# Fitting a minibinder to a HotDog domain

This site asked a binder to combine several kinds of chemistry: pairing with an exposed strand edge, covering the hydrophobic side chains beside it, and satisfying a polar rim. The target was a bacterial HotDog ACOT-type domain-containing protein, and the binder was a 90-residue miniprotein. All structures and outcomes here were computed, and none was confirmed by experiment.

Target sequence: MNFHTRKWIKPEDLNPNGSLFGGSLLKWIDEEAAIYAIIQLGNQRVVTKFISEINFVSSARTGDIIEMGITATEFGRTSITLTCHVRNKITRKSILTIDKMVFVNMGPDGVPAPHGKTEITYIKDQFKDEEDSEV

Starting binder: DPFTVEYDPNAKHKIFTYKLRGPPNLFRNPDKEFREKLDEKLDKVFDIVQKAFDEMEKASPEEKKKIFEKAAKDAKKAFEEVQKVIDEHQ

Each mutant was made from, and compared with, the best binder so far, called the working design. A change was carried forward only where stated.

## 1. p.Pro23Gln

Binder Pro23 lay in a loop without lasting target contact. Predicted binding showed a loss relative to the working design. Glutamine did not engage the target either, and although contacts appeared elsewhere, they did not explain the decline. Proline's rigidity may have helped shape the loop.

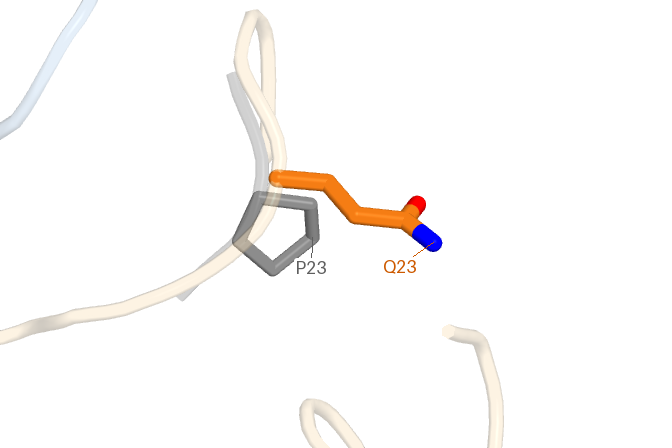
Close-up of p.Pro23Gln, with the old side chain gray and the new orange; target residues, blue when shown, are too distant here. In every panel, a dashed line is a polar contact in that particular model; the text goes by what most predictions agree on, which may be fewer bonds.

## 2. p.Lys14Gln

Binder loop residue Lys14 only grazed target Phe56 and Val57. The change was predicted to benefit binding and entered the working design. Glutamine removed a positive charge but remained just as peripheral, so the contacts left the gain unexplained.

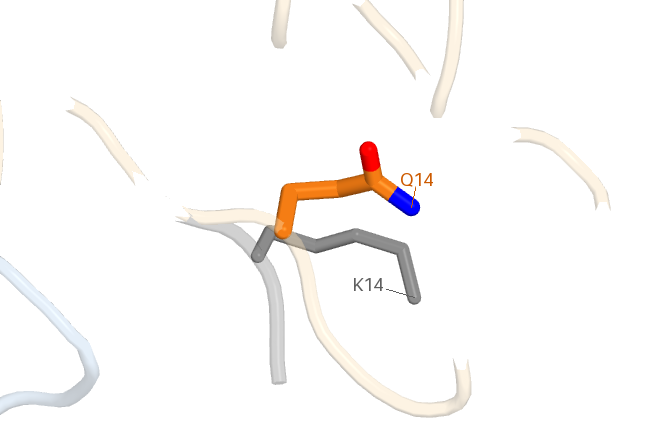
Close-up of p.Lys14Gln, with no target residue near enough to draw.

## 3. p.Gln50Asp

On the binder's first helix, Gln50 rested against target Ser19, Leu20 and Ser59 and hydrogen-bonded to that leucine's backbone. With aspartate in place, modelled affinity was about unchanged. The shorter side chain lost the leucine but hydrogen-bonded to both serines, perhaps an even trade.

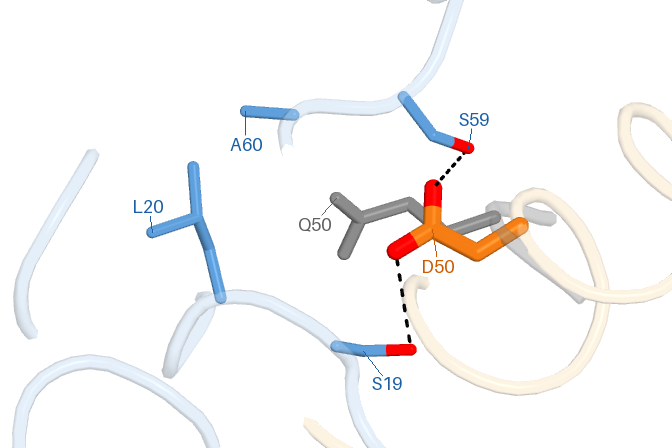
View of p.Gln50Asp with target Ser19, Leu20, Ser59 and Ala60.

## 4. p.Asp47Tyr

Binder Asp47, on the same helix, hydrogen-bonded to target Asn15, Asn17 and Ser19. Computed binding showed parity with the working design. Tyrosine lay against the latter two without those bonds, while binder Asp43 picked up a bond to target Asn15, possibly compensating.

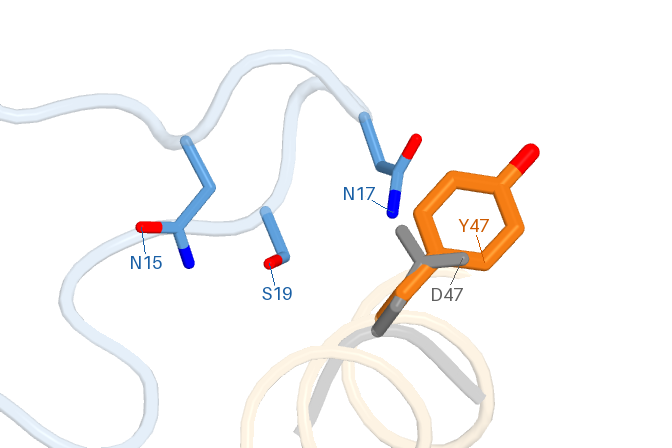
View of p.Asp47Tyr with target Asn15, Asn17 and Ser19.

## 5. p.Tyr18Met

Binder strand residue Tyr18 paired its backbone with target Ile54 and leaned on target Phe56. For predicted binding, methionine was beneficial, and it was kept. It preserved both interactions and also nestled against the isoleucine. A flexible, nonpolar chain probably fitted this hydrophobic patch better than a rigid phenol.

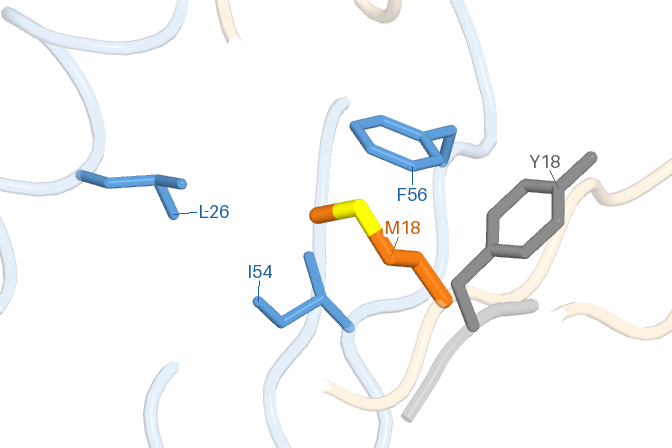
View of p.Tyr18Met with target Leu26, Ile54 and Phe56.

## 6. p.Asp39Thr

Binder helix residue Asp39 sat against target Gly23. Once threonine was present, expected affinity was lower. That contact survived, although binder Asp47 no longer nestled against target Ser19. Threonine's branching may have suited the helix poorly, or the negative charge near target Lys27 may have mattered.

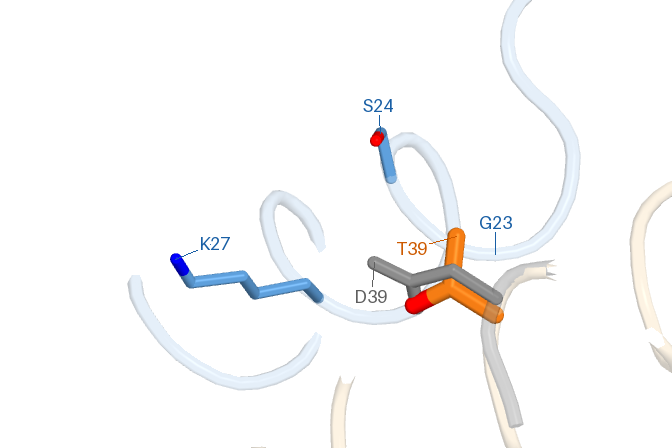
View of p.Asp39Thr with target Gly23, Ser24 and Lys27.

## 7. p.Leu20Val

Binder loop residue Leu20 lightly brushed target Ile51 and Ile54. The mutant's predicted binding matched the working design's. Valine stayed equally marginal, suggesting that this loose contact tolerated a smaller hydrophobic group.

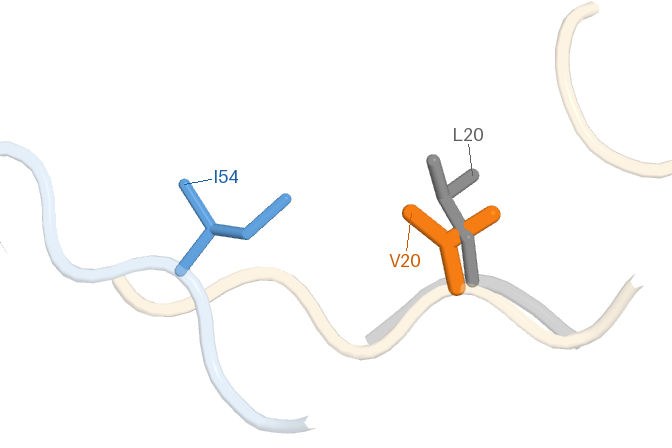
View of p.Leu20Val with target Ile54.

## 8. p.Arg28Tyr

From a binder loop, Arg28 formed a salt bridge with target Asp30 and a hydrogen bond with target Thr48. The change was severely detrimental to modelled binding. Tyrosine lost both, instead touching target Asp30 and Glu31 and bonding to the latter's backbone. A neutral ring apparently could not replace arginine's charge and reach.

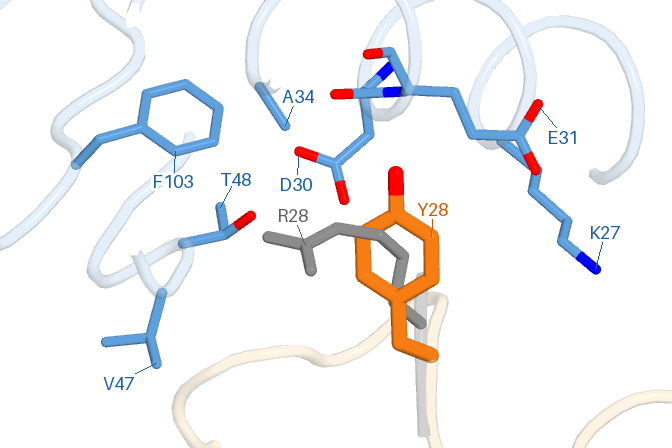
View of p.Arg28Tyr with target residues including Asp30, Glu31 and Thr48.

## 9. p.Val5Gly

Val5, in a loop near the binder's amino terminus, had no persistent target contact. With glycine there, predicted affinity was higher, and this became the working design. Glycine also stayed clear, but binder Leu20 met target Ile54 and binder Glu57 formed a salt bridge with target Lys93. Removing bulk may have let the binder settle differently.

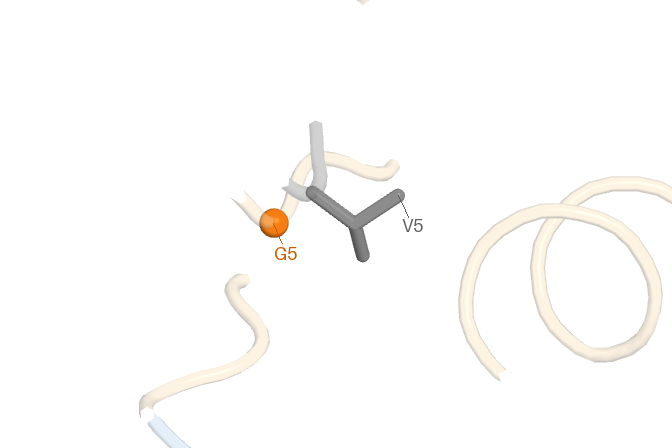
Close-up of p.Val5Gly, with no target residue in drawing range.

## 10. p.Phe27Trp

Binder loop residue Phe27 nestled among target Leu26, Asp30 and Ile51. The computed result was a loss of binding against the working design. Tryptophan retained these partners and added target Lys27, so the contacts alone gave no explanation. The larger ring may have fitted less comfortably.

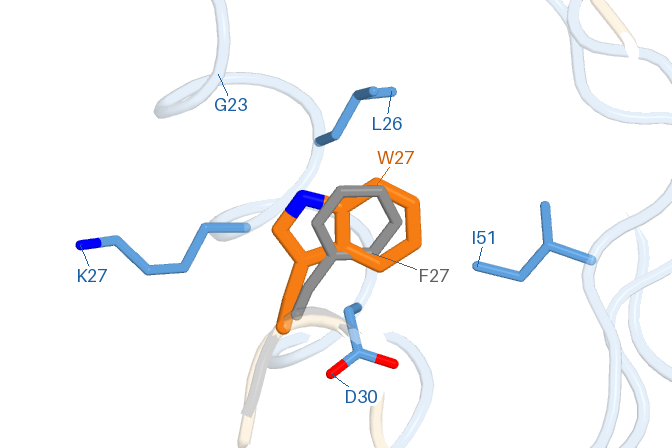
View of p.Phe27Trp with target Gly23, Leu26, Lys27, Asp30 and Ile51.

## 11. p.Thr17Pro

Binder strand residue Thr17 touched target Glu53 and hydrogen-bonded to target Asn55. The change was predicted to harm binding. Proline only skimmed that stretch of the target. With a constrained backbone and no amide hydrogen, it probably distorted the strand between binder Phe16 and Met18, which both paired with the target.

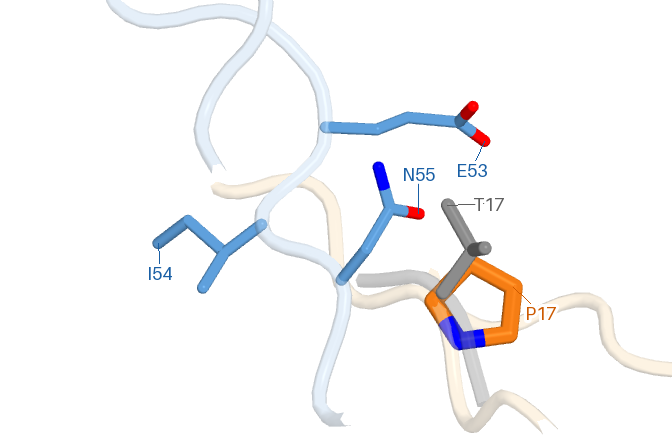
View of p.Thr17Pro with target Glu53, Ile54 and Asn55.

## 12. p.Pro24Ala

Binder loop residue Pro24 made glancing contact with target Val47, Thr48 and Lys49. With alanine substituted, expected affinity held about steady. Alanine sat just as loosely, suggesting that the ring was dispensable here.

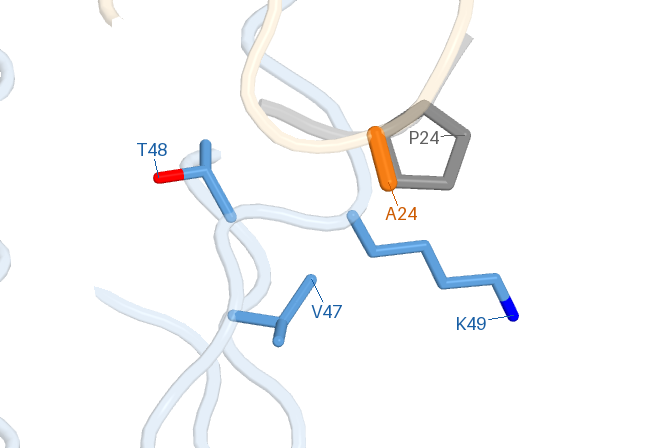
View of p.Pro24Ala with target Val47, Thr48 and Lys49.

## 13. p.Asp47Pro

Binder Asp47 now hydrogen-bonded to target Asn17 and Ser19. Predicted binding fell below that of the working design. Proline touched both without bonding. Since tyrosine had given up those bonds harmlessly, disruption of the helix was the likelier cause.

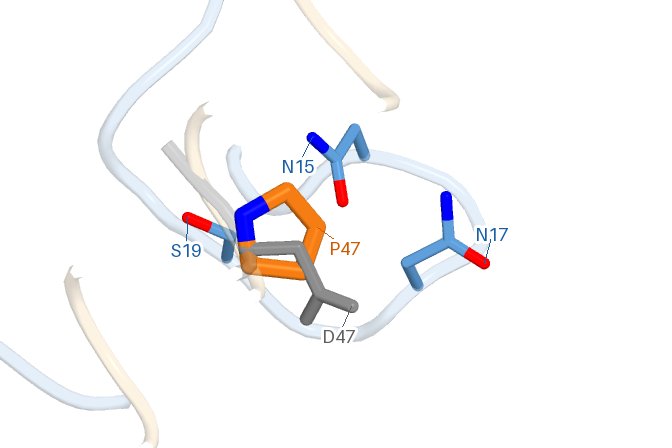
View of p.Asp47Pro with target Asn15, Asn17 and Ser19.

## 14. p.Val45Ile

Binder helix residue Val45 scarcely reached target Phe56. For modelled binding, the change was neutral. The longer isoleucine settled against that ring, but binder Leu20 slipped off target Ile54, perhaps cancelling any benefit.

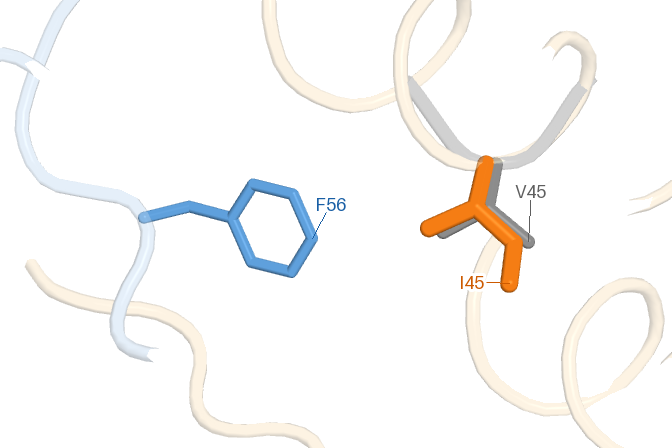
View of p.Val45Ile with target Phe56.

## 15. p.Phe53Tyr

Binder helix residue Phe53 covered target Phe56, Val57 and Ser58. Once tyrosine was in the sequence, computed affinity was essentially unchanged. It kept those contacts, reached target Ser59 and hydrogen-bonded to the target backbone at Phe56 and Val57. Packing lost elsewhere may have offset these additions.

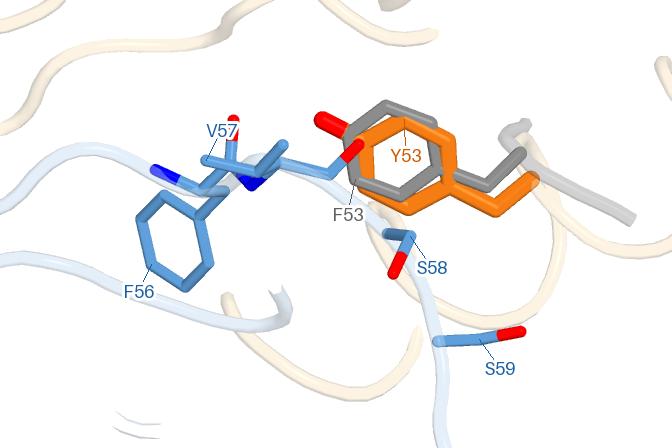
View of p.Phe53Tyr with target Phe56, Val57, Ser58 and Ser59.

## 16. p.Thr17Gly

Binder Thr17 still contacted target Glu53 and Asn55. Predicted binding came out level with the working design. Glycine hardly touched either, while binder Thr4 gained a hydrogen bond to target Glu53. The side chain thus seemed dispensable, supporting a backbone explanation for proline's cost.

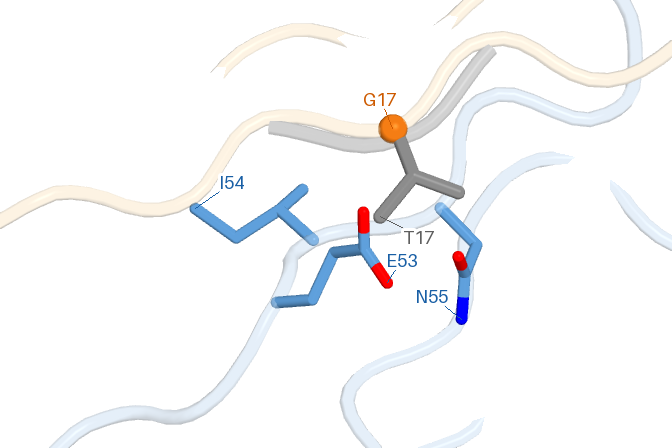
View of p.Thr17Gly with target Glu53, Ile54 and Asn55.

## 17. p.Phe53Arg

The ring of binder Phe53 lay across target Phe56, Val57 and Ser58. Arginine was detrimental to predicted binding. It kept these partners and bonded to the backbone as tyrosine had, but binder Gln50 and Asp54 lost their respective hydrogen bonds to target Leu20 and Ser59. A flexible, charged chain may have unsettled its neighbours where aromatic rings did not.

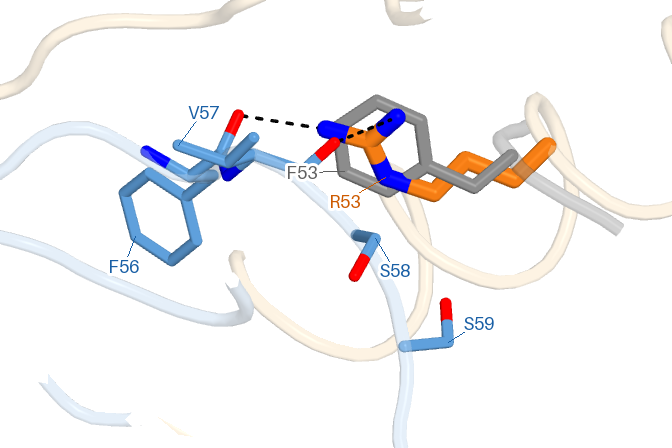
View of p.Phe53Arg with target Phe56, Val57, Ser58 and Ser59.

## 18. p.His13Leu

Binder loop residue His13 leaned on target Val57 and Lys93. With leucine installed, modelled affinity stayed about the same. Only the valine contact remained, suggesting that touching the lysine contributed little.

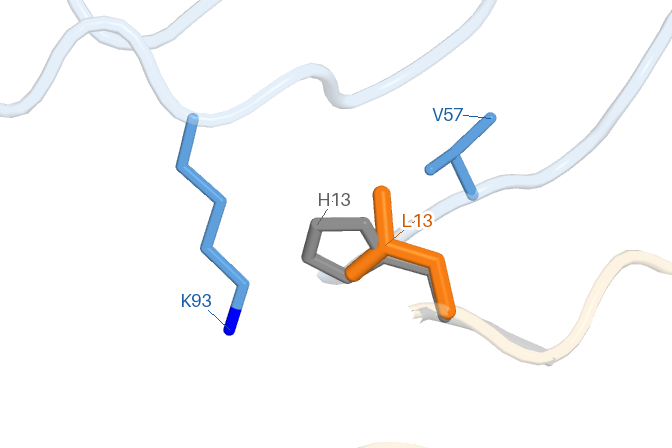
View of p.His13Leu with target Val57 and Lys93.

## 19. p.Gly5Ala

Binder loop residue Gly5 had no regular target partner. Computed binding was on a par with the working design. Alanine had no partner either, so the earlier gain may have reflected removing valine's bulk more than adding glycine's flexibility.

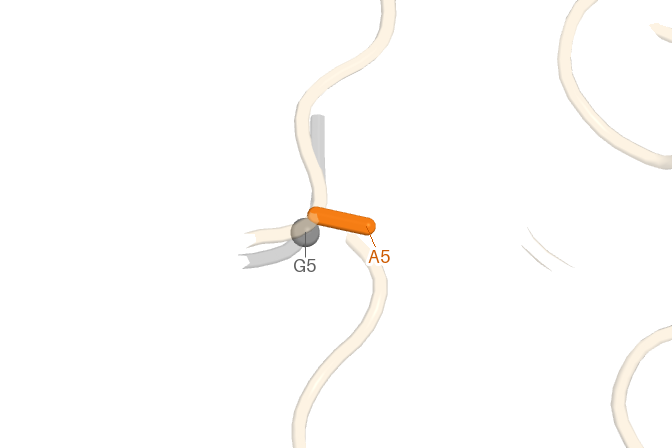
Close-up of p.Gly5Ala, with no target residue near enough to show.

## The final design and what this target wants

The best design was p.Val5Gly/p.Lys14Gln/p.Tyr18Met. Its predicted binding was far better than the starting binder's, and its interface was modelled with confidence.

Final sequence: DPFTGEYDPNAKHQIFTMKLRGPPNLFRNPDKEFREKLDEKLDKVFDIVQKAFDEMEKASPEEKKKIFEKAAKDAKKAFEEVQKVIDEHQ

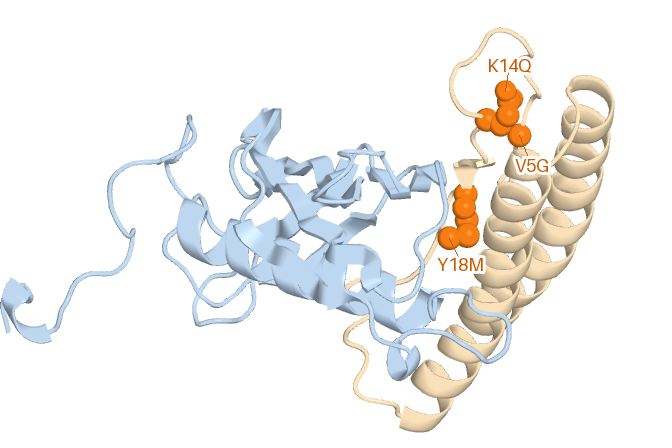
The final complex, with the target pale blue, the binder pale orange and side chains differing from the start as orange spheres.

The predictions favored a binder strand pairing through Phe16 and Met18 with target Phe56 and Ile54, with a flexible hydrophobic side chain at binder position 18. Alongside it, binder Leu42, Phe46 and Val49, none of them varied, covered the nonpolar surface around target Leu26 and Phe56. Binder Asp43, Asp47, Gln50, Asp54 and Glu57 met the polar rim, where some hydrogen bonds proved exchangeable.

The strongest predicted preference was for keeping binder Arg28, whose positive charge faced target Asp30. Elsewhere on the binder, the models favored an aromatic ring at 53, phenylalanine over tryptophan at 27 and aspartate over threonine at 39. Outside the main contacts, they preferred a small residue at 5, glutamine at 14 and proline at 23. They argued against proline in the strand at 17 or the helix at 47, and against arginine at 53. Extra contacts alone did not reliably improve predicted binding.